Engineer: What stands out at this site is a lone tryptophan, the only one in the surface the binder covers. The target is a DUF222 domain-containing protein from Nocardioidaceae, and the binder is an 89-residue, three-helix minibinder. Here are the two chains.

Target sequence: MNLSATYGDRAALQREIRGPQWFASEETTGGRDEHTGLEVEVDATGWPVRVGALTAVAPELRDAAGLRGALERAIGGAVLGHLARNAERRRLSPAEIERGRELVEGRRRLVPPPYYRAAPLVAPDGPVQPRPAWRDDRLDRTVTGTSRDGELRIELGYVDGLRRLEADAQFLATAPADLLRHALNEAFTDAQEGGRR
Starting binder, the first baseline: MSLVKSLYFMEFILEFLFFFFLINLDVDNFDKQVEKYEKKMDQLIKQILKKYNLSKKNKKKLKKIVEKEVENGKKVFKEVKKREKKRRR

Structure prediction before any mutation:
Amino acid sequence: MNLSATYGDRAALQREIRGPQWFASEETTGGRDEHTGLEVEVDATGWPVRVGALTAVAPELRDAAGLRGALERAIGGAVLGHLARNAERRRLSPAEIERGRELVEGRRRLVPPPYYRAAPLVAPDGPVQPRPAWRDDRLDRTVTGTSRDGELRIELGYVDGLRRLEADAQFLATAPADLLRHALNEAFTDAQEGGRR
Amino acid sequence: MSLVKSLYFMEFILEFLFFFFLINLDVDNFDKQVEKYEKKMDQLIKQILKKYNLSKKNKKKLKKIVEKEVENGKKVFKEVKKREKKRRR
């Protein structure tokens, strides 16, 4: 499997952040927003791939904030699916043991994701890692995807998925379900292609 | 507050706690160390559940993921304890 052809640079970044237990594959997981019924398939890096069949448009989907909320909930469910799969497959490998040894010996730093600034939720009693000397610009990288007619625009982060959704208000207010689905899928496809470069 | 961001933060904290306790594992106080590890993991679950209004299905998935990670971590701690006691002999 050529992960770089599927995910571009974000596969390498995901492994750096999550360590050797992260498994990338072309297999997607699905998630469903129980409030609106919106379904989405999500790749192993947390990016949406496609919306499932949509037969009716719940009122919450008729504005950008509601649509973003529904997408975020559906994507979150799908990401939980990937995390559950990784937890089921987790084994103590020589690479994971070496990662632990590197941390103990100070050859590897435990770098928090960019959206967490404070100490971990749990305060460790052990030695504090050296102060962060370095930001990785890739942690803030995004790609924009736009539907063909410009009705929808999304911004996907390399490590945190959906960041932003903008949509034409008239389009959201009136679009039939199949047009809404197609516009979302066009935006997802556009972003996915941008992420492969 | 993105749910996806919170889930990745959870994954990061699980890894951090596991290696933190592995690095500082005191085989002479093993049961207390494992209890502290379990307590910290439980605190993490509670904080995520309190901050984010997850669906019932997603709460169950989250709890299962963390329980699995705790079980895996404890197995590693037991293996390290066994090897350390053998080395001391």
């Amino acid at each position: 499997m050529n992960l770089s052809a599927t995910y571009g640079d974000r596969a390498a970044l995901q492994r750096e952040i999550r360590g050797p237990q992260w498994f990338a594959s072309e297999e997607t997981t699905g998630g469903r927003d129980e409030h609106t019924g919106l379904e989405v398939e999500v790749d192993a890096t947390g990016w949406p791939v496609r919306v499932g069949a949509l037969t009716a448009v719940a009122p919450e989907l008729r504005d950008a904030a509601g649509l973003r909320g529904a997408l975020e909930r559906a994507i979150g469910g799908a990401v939980l699916g990937h995390l559950a799969r990784n937890a089921e497959r987790r084994r103590l490998s020589p690479a994971e043991i070496e990662r632990g040894r590197e941390l103990v010996e100070g050859r590897r730093r435990l770098v928090p994701p960019p959206y967490y600034r404070a100490a971990p939720l749990v305060a460790p009693d052990g030695p504090v890692q050296p102060r962060p000397a370095w930001r990785d610009d890739r942690l803030d990288r995004t790609v924009t995807g736009t539907s063909r007619d410009g009705e929808l625009r999304i911004e996907l982060g390399y490590v945190d998925g959906l960041r932003r959704l903008e949509a034409d208000a008239q389009f959201l207010a009136t679009a039939p379900a199949d047009l809404l689905r197609h516009a979302l899928n066009e935006a997802f496809t556009d972003a996915q292609e941008g992420g492969r470069r | 507050m993105s749910l996806v961001k919170s889930l990745y933060f959870m994954e990061f904290i699980l890894e951090f706690l596991f290696f933190f306790f592995l690095i500082n594992l005191d085989v002479d106080n093993f049961d207390k160390q494992v209890e502290k590890y379990e307590k910290k993991m439980d605190q993490l679950i509670k904080q995520i559940l309190k901050k984010y209004n997850l669906s019932k299905k997603n709460k169950k998935k989250l709890k299962k993921i963390v329980e699995k990670e705790v079980e895996n971590g404890k197995k590693v701690f037991k293996e390290v304890k066994k090897r350390e006691k053998k080395r001391r002999r």

What surrounds that tryptophan?

Analyst: It is the target's Trp22, on a helix. Nearby helices offer a greasy strip (Val79, Leu80, Leu83, Ala84) and a basic patch (Arg99, Arg101). Loops add three prolines in a row, Pro112 to Pro114, and an acidic residue, Asp160. Every structure and binding effect we discuss is computed; none is measured.

Engineer: Start in the middle of the binder's helix 1, where Phe16 packs against the target's Leu110. How is binding affected by phenylalanine 16 to valine?

Analyst: Negatively, the model predicts, so the baseline stays. The variant settles into no dependable pose, which leaves no new contacts to read. Valine is smaller and not aromatic, so it probably covers Leu110 less well.

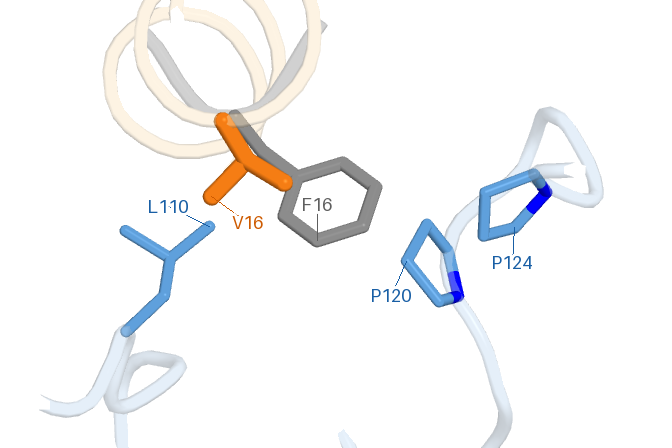
Binder phenylalanine 16 to valine, laid onto the earlier design's pose, with the old side chain gray, the new one orange, and target residues Leu110, Pro120 and Pro124 blue. These views use one predicted model apiece and draw its polar contacts as dashes; the discussion ignores those that don't recur across predictions.

Engineer: Next, a pair on helix 1. Tyr8 packs on the target's Arg18 and Val79, and its side chain hydrogen-bonds to the backbone of Thr45. Phe20 packs on Pro124. In the computational model, do tyrosine 8 to leucine and phenylalanine 20 to tyrosine tighten or loosen the complex?

Analyst: They loosen it, and the baseline is unchanged. The modelled interface is too uncertain to give new contacts. Leucine has no hydroxyl to replace tyrosine's hydrogen bond, a possible cause, but the two replacements can't be separated.

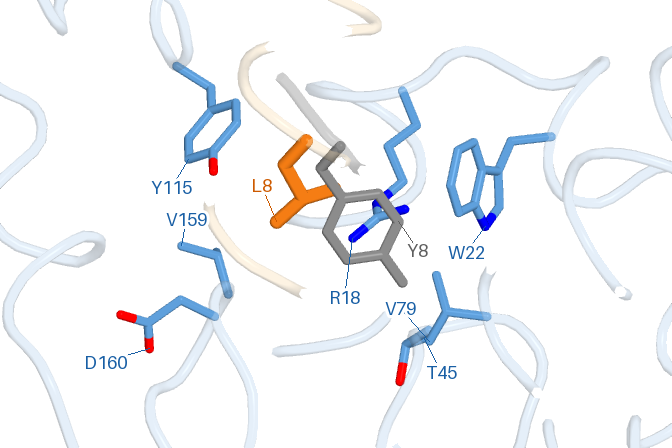
Binder tyrosine 8 to leucine, near target residues Arg18, Thr45, Val79 and Asp160.

Engineer: Leu3, at the start of helix 1, packs on the target's Gly76. Suppose someone swapped in glutamine for leucine 3. Would that be an upgrade for binding?

Analyst: No, a predicted downgrade; the baseline holds. Again the prediction commits to no clear placement. Glutamine is polar, so it likely gives up the greasy contact leucine made.

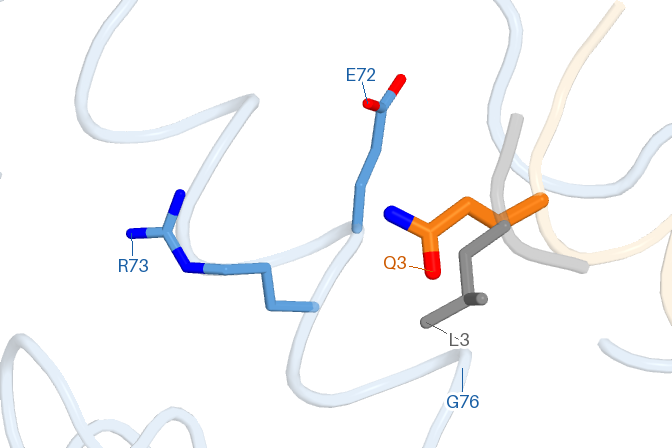
Binder leucine 3 to glutamine, near target residues Glu72, Arg73 and Gly76.

Engineer: Then keep position 3 greasy: leucine 3 to phenylalanine, together with glutamine 47 to methionine on helix 2, where Gln47 only grazes the target's Leu121. What does that do to the strength of the complex?

Analyst: It weakens it, according to the model, and the baseline stays. No trustworthy contacts emerge. Phenylalanine's extra bulk may fit poorly beside Gly76, though the methionine could share the blame.

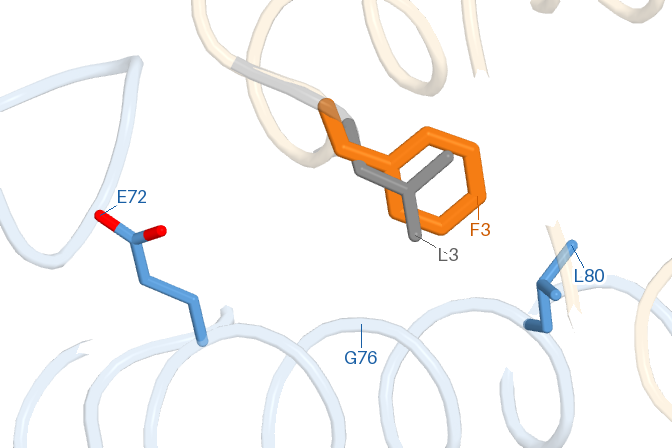
Binder leucine 3 to phenylalanine, near target residues Glu72, Gly76 and Leu80.

Engineer: Lys5, on helix 1, packs on the target's Asp160 and forms a salt bridge with it. Ser2, in the loop before the helix, lightly touches Glu72 and Asp160. Is the pair lysine 5 to glutamate and serine 2 to glutamine harmful or helpful to the complex?

Analyst: Harmful, by prediction, so neither is kept. The pose is left unresolved. Glutamate puts a negative charge where Asp160 already has one, a likely source of repulsion, although the glutamine came along too.

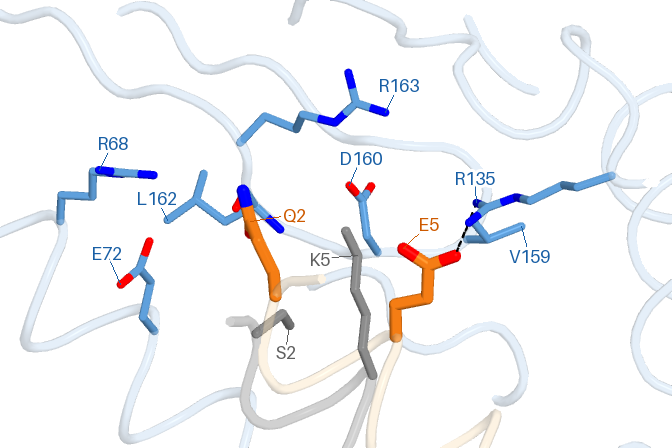
Binder lysine 5 to glutamate and serine 2 to glutamine, near target residues Glu72, Val159 and Asp160.

Engineer: Val4, also on helix 1, packs on the target's Ile75, Val79 and Asp160. How is binding affected by valine 4 to methionine?

Analyst: Negatively, in the computed ranking; the baseline stands. The model offers no reliable new contacts. Both side chains are greasy, so lost hydrophobicity is not an obvious answer, and the contacts don't explain the result.

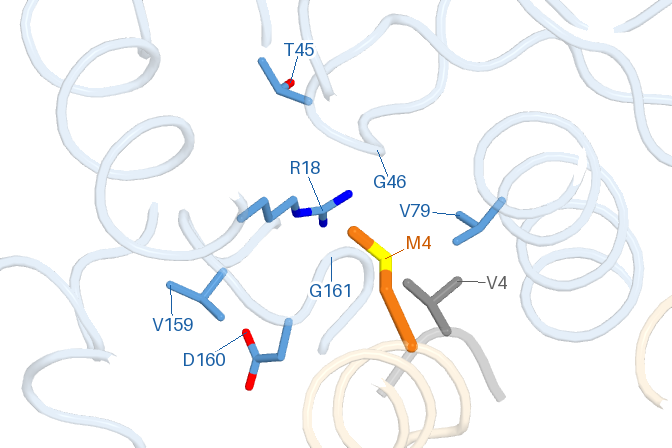
Binder valine 4 to methionine, near target residues Arg18, Val79, Val159 and Asp160.

Engineer: Back to Lys5 and its salt bridge with Asp160, now with a neutral side chain. In the model, does lysine 5 to isoleucine tighten or loosen the complex?

Analyst: It loosens the modelled complex, and lysine remains in the baseline. No firm binding pose appears. Isoleucine has no charge, so it can't keep the salt bridge, which probably matters here.

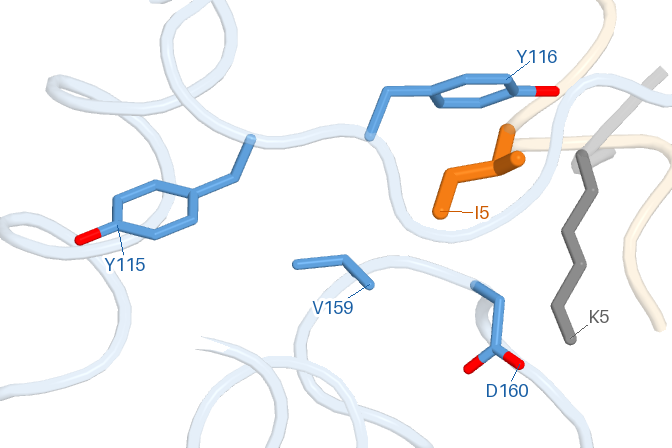
Binder lysine 5 to isoleucine, near target residues Tyr115, Tyr116, Val159 and Asp160.

Engineer: Val4 again, with its contacts to Ile75, Val79 and Asp160, plus Lys61 on helix 3, which packs on the target's Leu80. Suppose someone swapped in histidine at 4 and phenylalanine at 61. An upgrade?

Analyst: No, the prediction is a downgrade, and the baseline is kept. The placement is too doubtful to read. Histidine is more polar than valine and may suit Ile75 and Val79 less, but phenylalanine 61 is not cleared either.

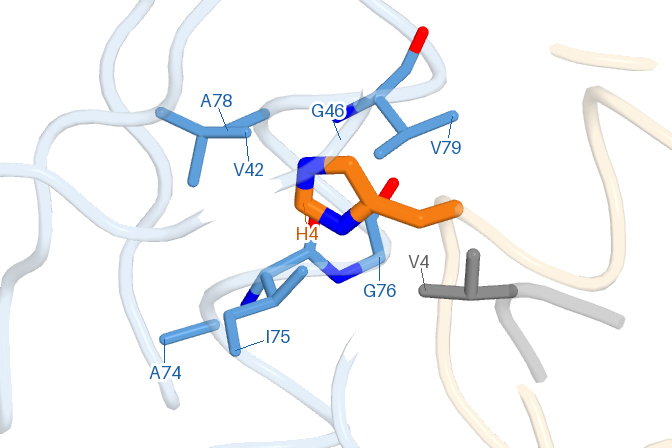
Binder valine 4 to histidine, laid onto the earlier design's pose, near target residues Ile75, Gly76 and Val79.

Engineer: Further along helix 1, Phe19 packs on the target's Arg99, Gly100 and Leu103. What does phenylalanine 19 to glutamate do to the strength of the complex?

Analyst: It strengthens it by a large margin, the model predicts, and this variant becomes the baseline. The pose shifts: Glu19 now packs on Leu103 and Leu110, while Phe9 and Phe12 gain Pro114. Leu7 loses Gly76 and Tyr8 loses Val79. A negative charge plausibly suits the neighborhood of Arg99, though no salt bridge shows at this stage.

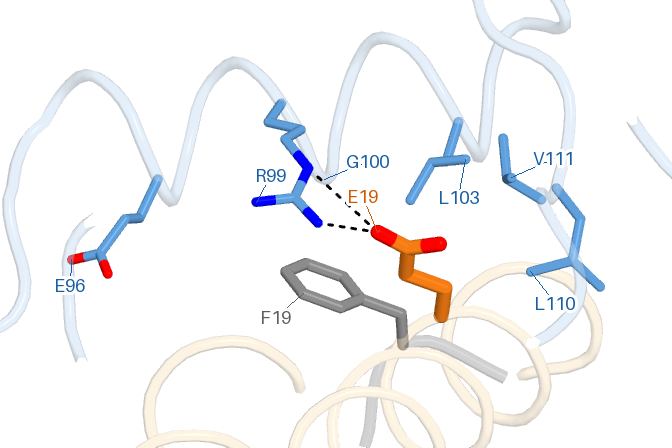
Binder phenylalanine 19 to glutamate, near target residues Arg99, Gly100, Leu103 and Leu110.

Engineer: In that new baseline, three helix 1 residues: Tyr8 packs on the target's Arg18, Phe20 on Leu110, Pro124 and Asp125, and Ile23 on Leu103 and Leu110. Are tyrosine 8 to aspartate, phenylalanine 20 to glutamate and isoleucine 23 to alanine harmful or helpful together?

Analyst: Harmful, and severely so by prediction; the baseline keeps all three original residues. The variant finds no convincing pose. Glutamate 20 would bring a negative charge near Asp125, one plausible problem, but nothing isolates it from the other two.

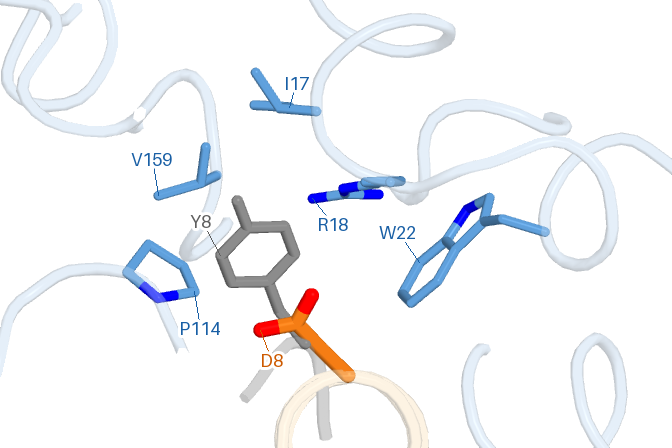
Binder tyrosine 8 to aspartate, laid onto the earlier design's pose, near target residues Ile17, Arg18, Trp22 and Val159.

Engineer: Another triple. On helix 1, Phe16 packs on the target's Leu110, Val111, Pro112, Pro113 and Pro124. On helix 3, Lys61 packs on Leu80, Gly81 and Ala84, and Arg83 lies against Arg101, like charge near like. How is binding affected by phenylalanine 16 to tyrosine, lysine 61 to leucine and arginine 83 to glutamate?

Analyst: Positively, in the model, and all three join the baseline. Tyr16 keeps Leu110 and the prolines but drops Val111. Leu61 keeps Leu80 and Ala84. Glu83 forms a salt bridge with Arg101, so swapping repulsion for attraction is a likely contributor, with each replacement's share unknown.

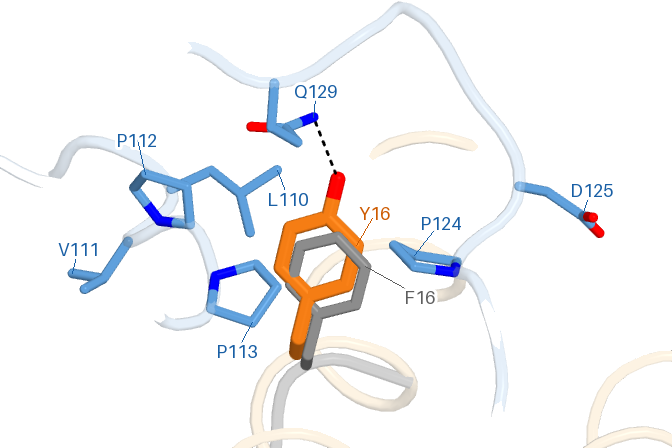
Binder phenylalanine 16 to tyrosine, near target residues Leu110, Pro112, Pro113 and Pro124.

Engineer: Now Glu11 on helix 1 packs on the target's Trp22 and Leu83, Tyr16 on Leu110, Pro112, Pro113 and Pro124, and Glu79 on helix 3 packs on Ile97. In the model, do glutamate 11 to aspartate, tyrosine 16 to arginine and glutamate 79 to aspartate tighten or loosen the complex?

Analyst: They loosen it greatly, by prediction, and the baseline is untouched. No stable arrangement emerges. Arginine 16 would set a charge against a largely nonpolar patch, a possible cause, but the three changes stay tangled.

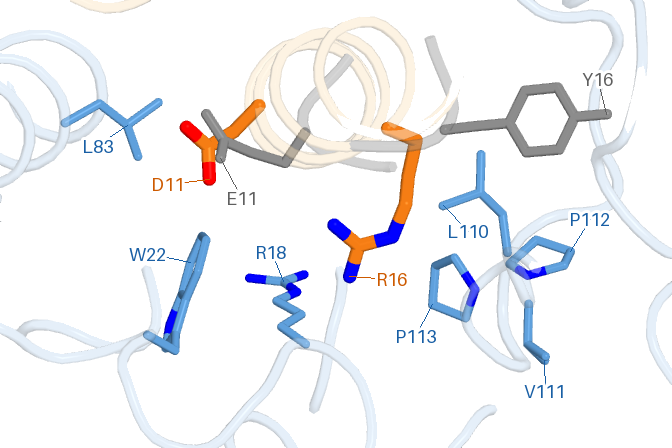
Binder tyrosine 16 to arginine and glutamate 11 to aspartate, near target residues Trp22, Leu83, Leu110 and Pro112.

Engineer: Leu7, on helix 1, packs on the target's Val79 and Leu80, and Glu11 on Trp22 and Leu83. Suppose someone swapped in lysine at 7 and phenylalanine at 11. An upgrade?

Analyst: No, a steep predicted downgrade; the baseline stays. This time there are contacts to read. Lys7 touches Gly76 instead of Val79 and Leu80, and Phe11 keeps Leu83 but loses Trp22. Lys36 gains a salt bridge with Asp125, yet the ranking still falls. A charged lysine probably suits that greasy strip poorly, though phenylalanine 11 may contribute.

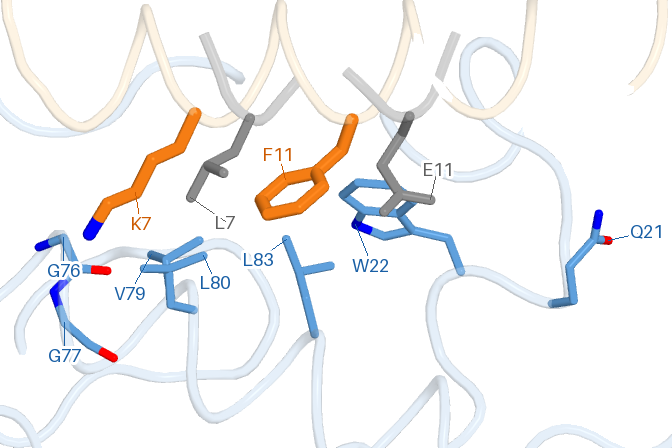
Binder leucine 7 to lysine and glutamate 11 to phenylalanine, near target residues Trp22, Gly76, Val79 and Leu83.

Engineer: On helix 3, Leu61 packs on the target's Leu80 and Ala84, and Ile65 on Leu80, Leu83 and Ala84. What does tryptophan at both positions do to the strength of the complex?

Analyst: It weakens it badly, the model predicts, so leucine and isoleucine stay. The pose can't be trusted for contacts. Two much larger side chains may crowd this strip, but the pair was not split.

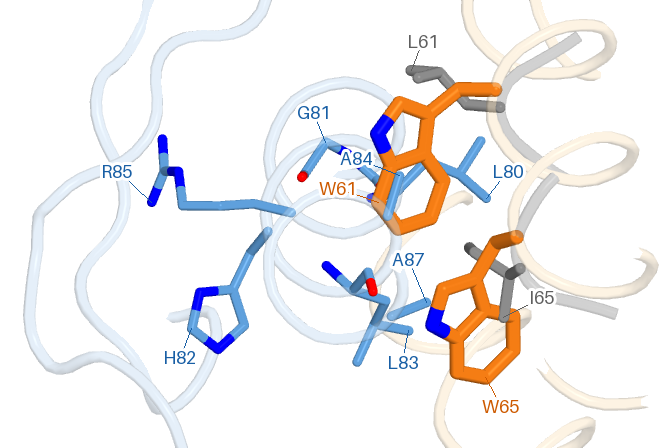
Binder isoleucine 65 to tryptophan and leucine 61 to tryptophan, laid onto the earlier design's pose, near target residues Leu80, Leu83 and Ala84.

Engineer: Phe20, on helix 1, packs on the target's Asp125 and Gly126, while Arg87, near the end of helix 3, has no steady target contact. Is the pair phenylalanine 20 to lysine and arginine 87 to lysine harmful or helpful?

Analyst: Helpful, by prediction, and both enter the baseline. Lys20 makes only light contact with Leu110 and Gly126, while Lys87 forms a salt bridge with Glu105. That new charge pairing may help, but the two replacements can't be credited separately.

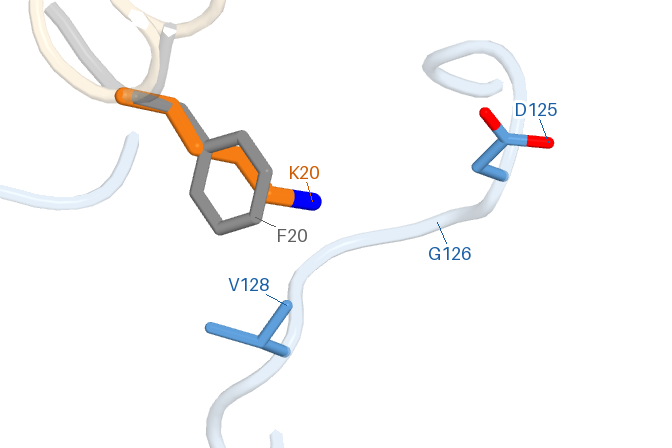
Binder phenylalanine 20 to lysine, near target residues Asp125, Gly126 and Val128.

Engineer: Which design ends up on top?

Analyst: This latest baseline, ranked far better than the start in the predictions. It carries tyrosine 16, glutamate 19, lysine 20, leucine 61, glutamate 83 and lysine 87.

Final binder sequence: MSLVKSLYFMEFILEYLFEKFLINLDVDNFDKQVEKYEKKMDQLIKQILKKYNLSKKNKKLLKKIVEKEVENGKKVFKEVKKEEKKKRR

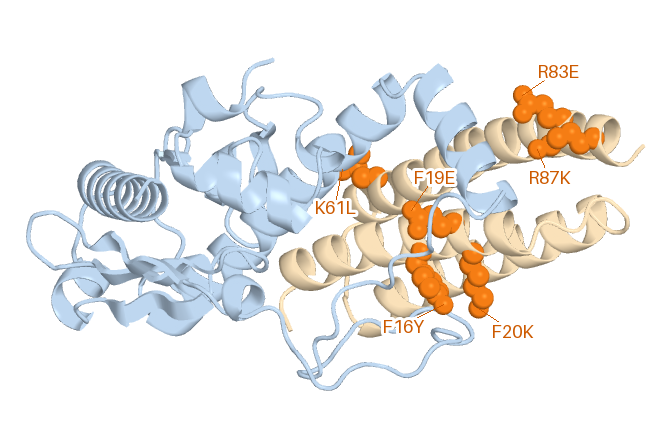
The whole final complex, with the target pale blue, the binder pale orange, and side chains that differ from the start shown as orange spheres.

Engineer: So what does this target want from a binder?

Analyst: The predictions favor greasy side chains of moderate size along the strip around Val79, Leu80, Leu83 and Ala84: valine 4, leucine 7, leucine 61 and isoleucine 65. Leucine 3 suits Gly76 better than glutamine does. Avoid polar or oversized replacements here, remembering that several were tested only in pairs.

They also favor matched charge. Lysine 5 belongs by Asp160, where isoleucine alone ranks worse. Glutamate 19 is the clearest single gain, and in the final model it forms a salt bridge with Arg99. Glutamate 83 pairs with Arg101 and lysine 87 with Glu105, though both arrived in company.

Position 16 wants an aromatic against Leu110 and the prolines: valine alone ranks worse, and arginine appears only in a losing trio. At 20, lysine sits in a winning pair, while tyrosine and glutamate sit in losing sets. Keep tyrosine 8 by Arg18 and glutamate 11 against Trp22, more tentatively, since their replacements were never tested alone.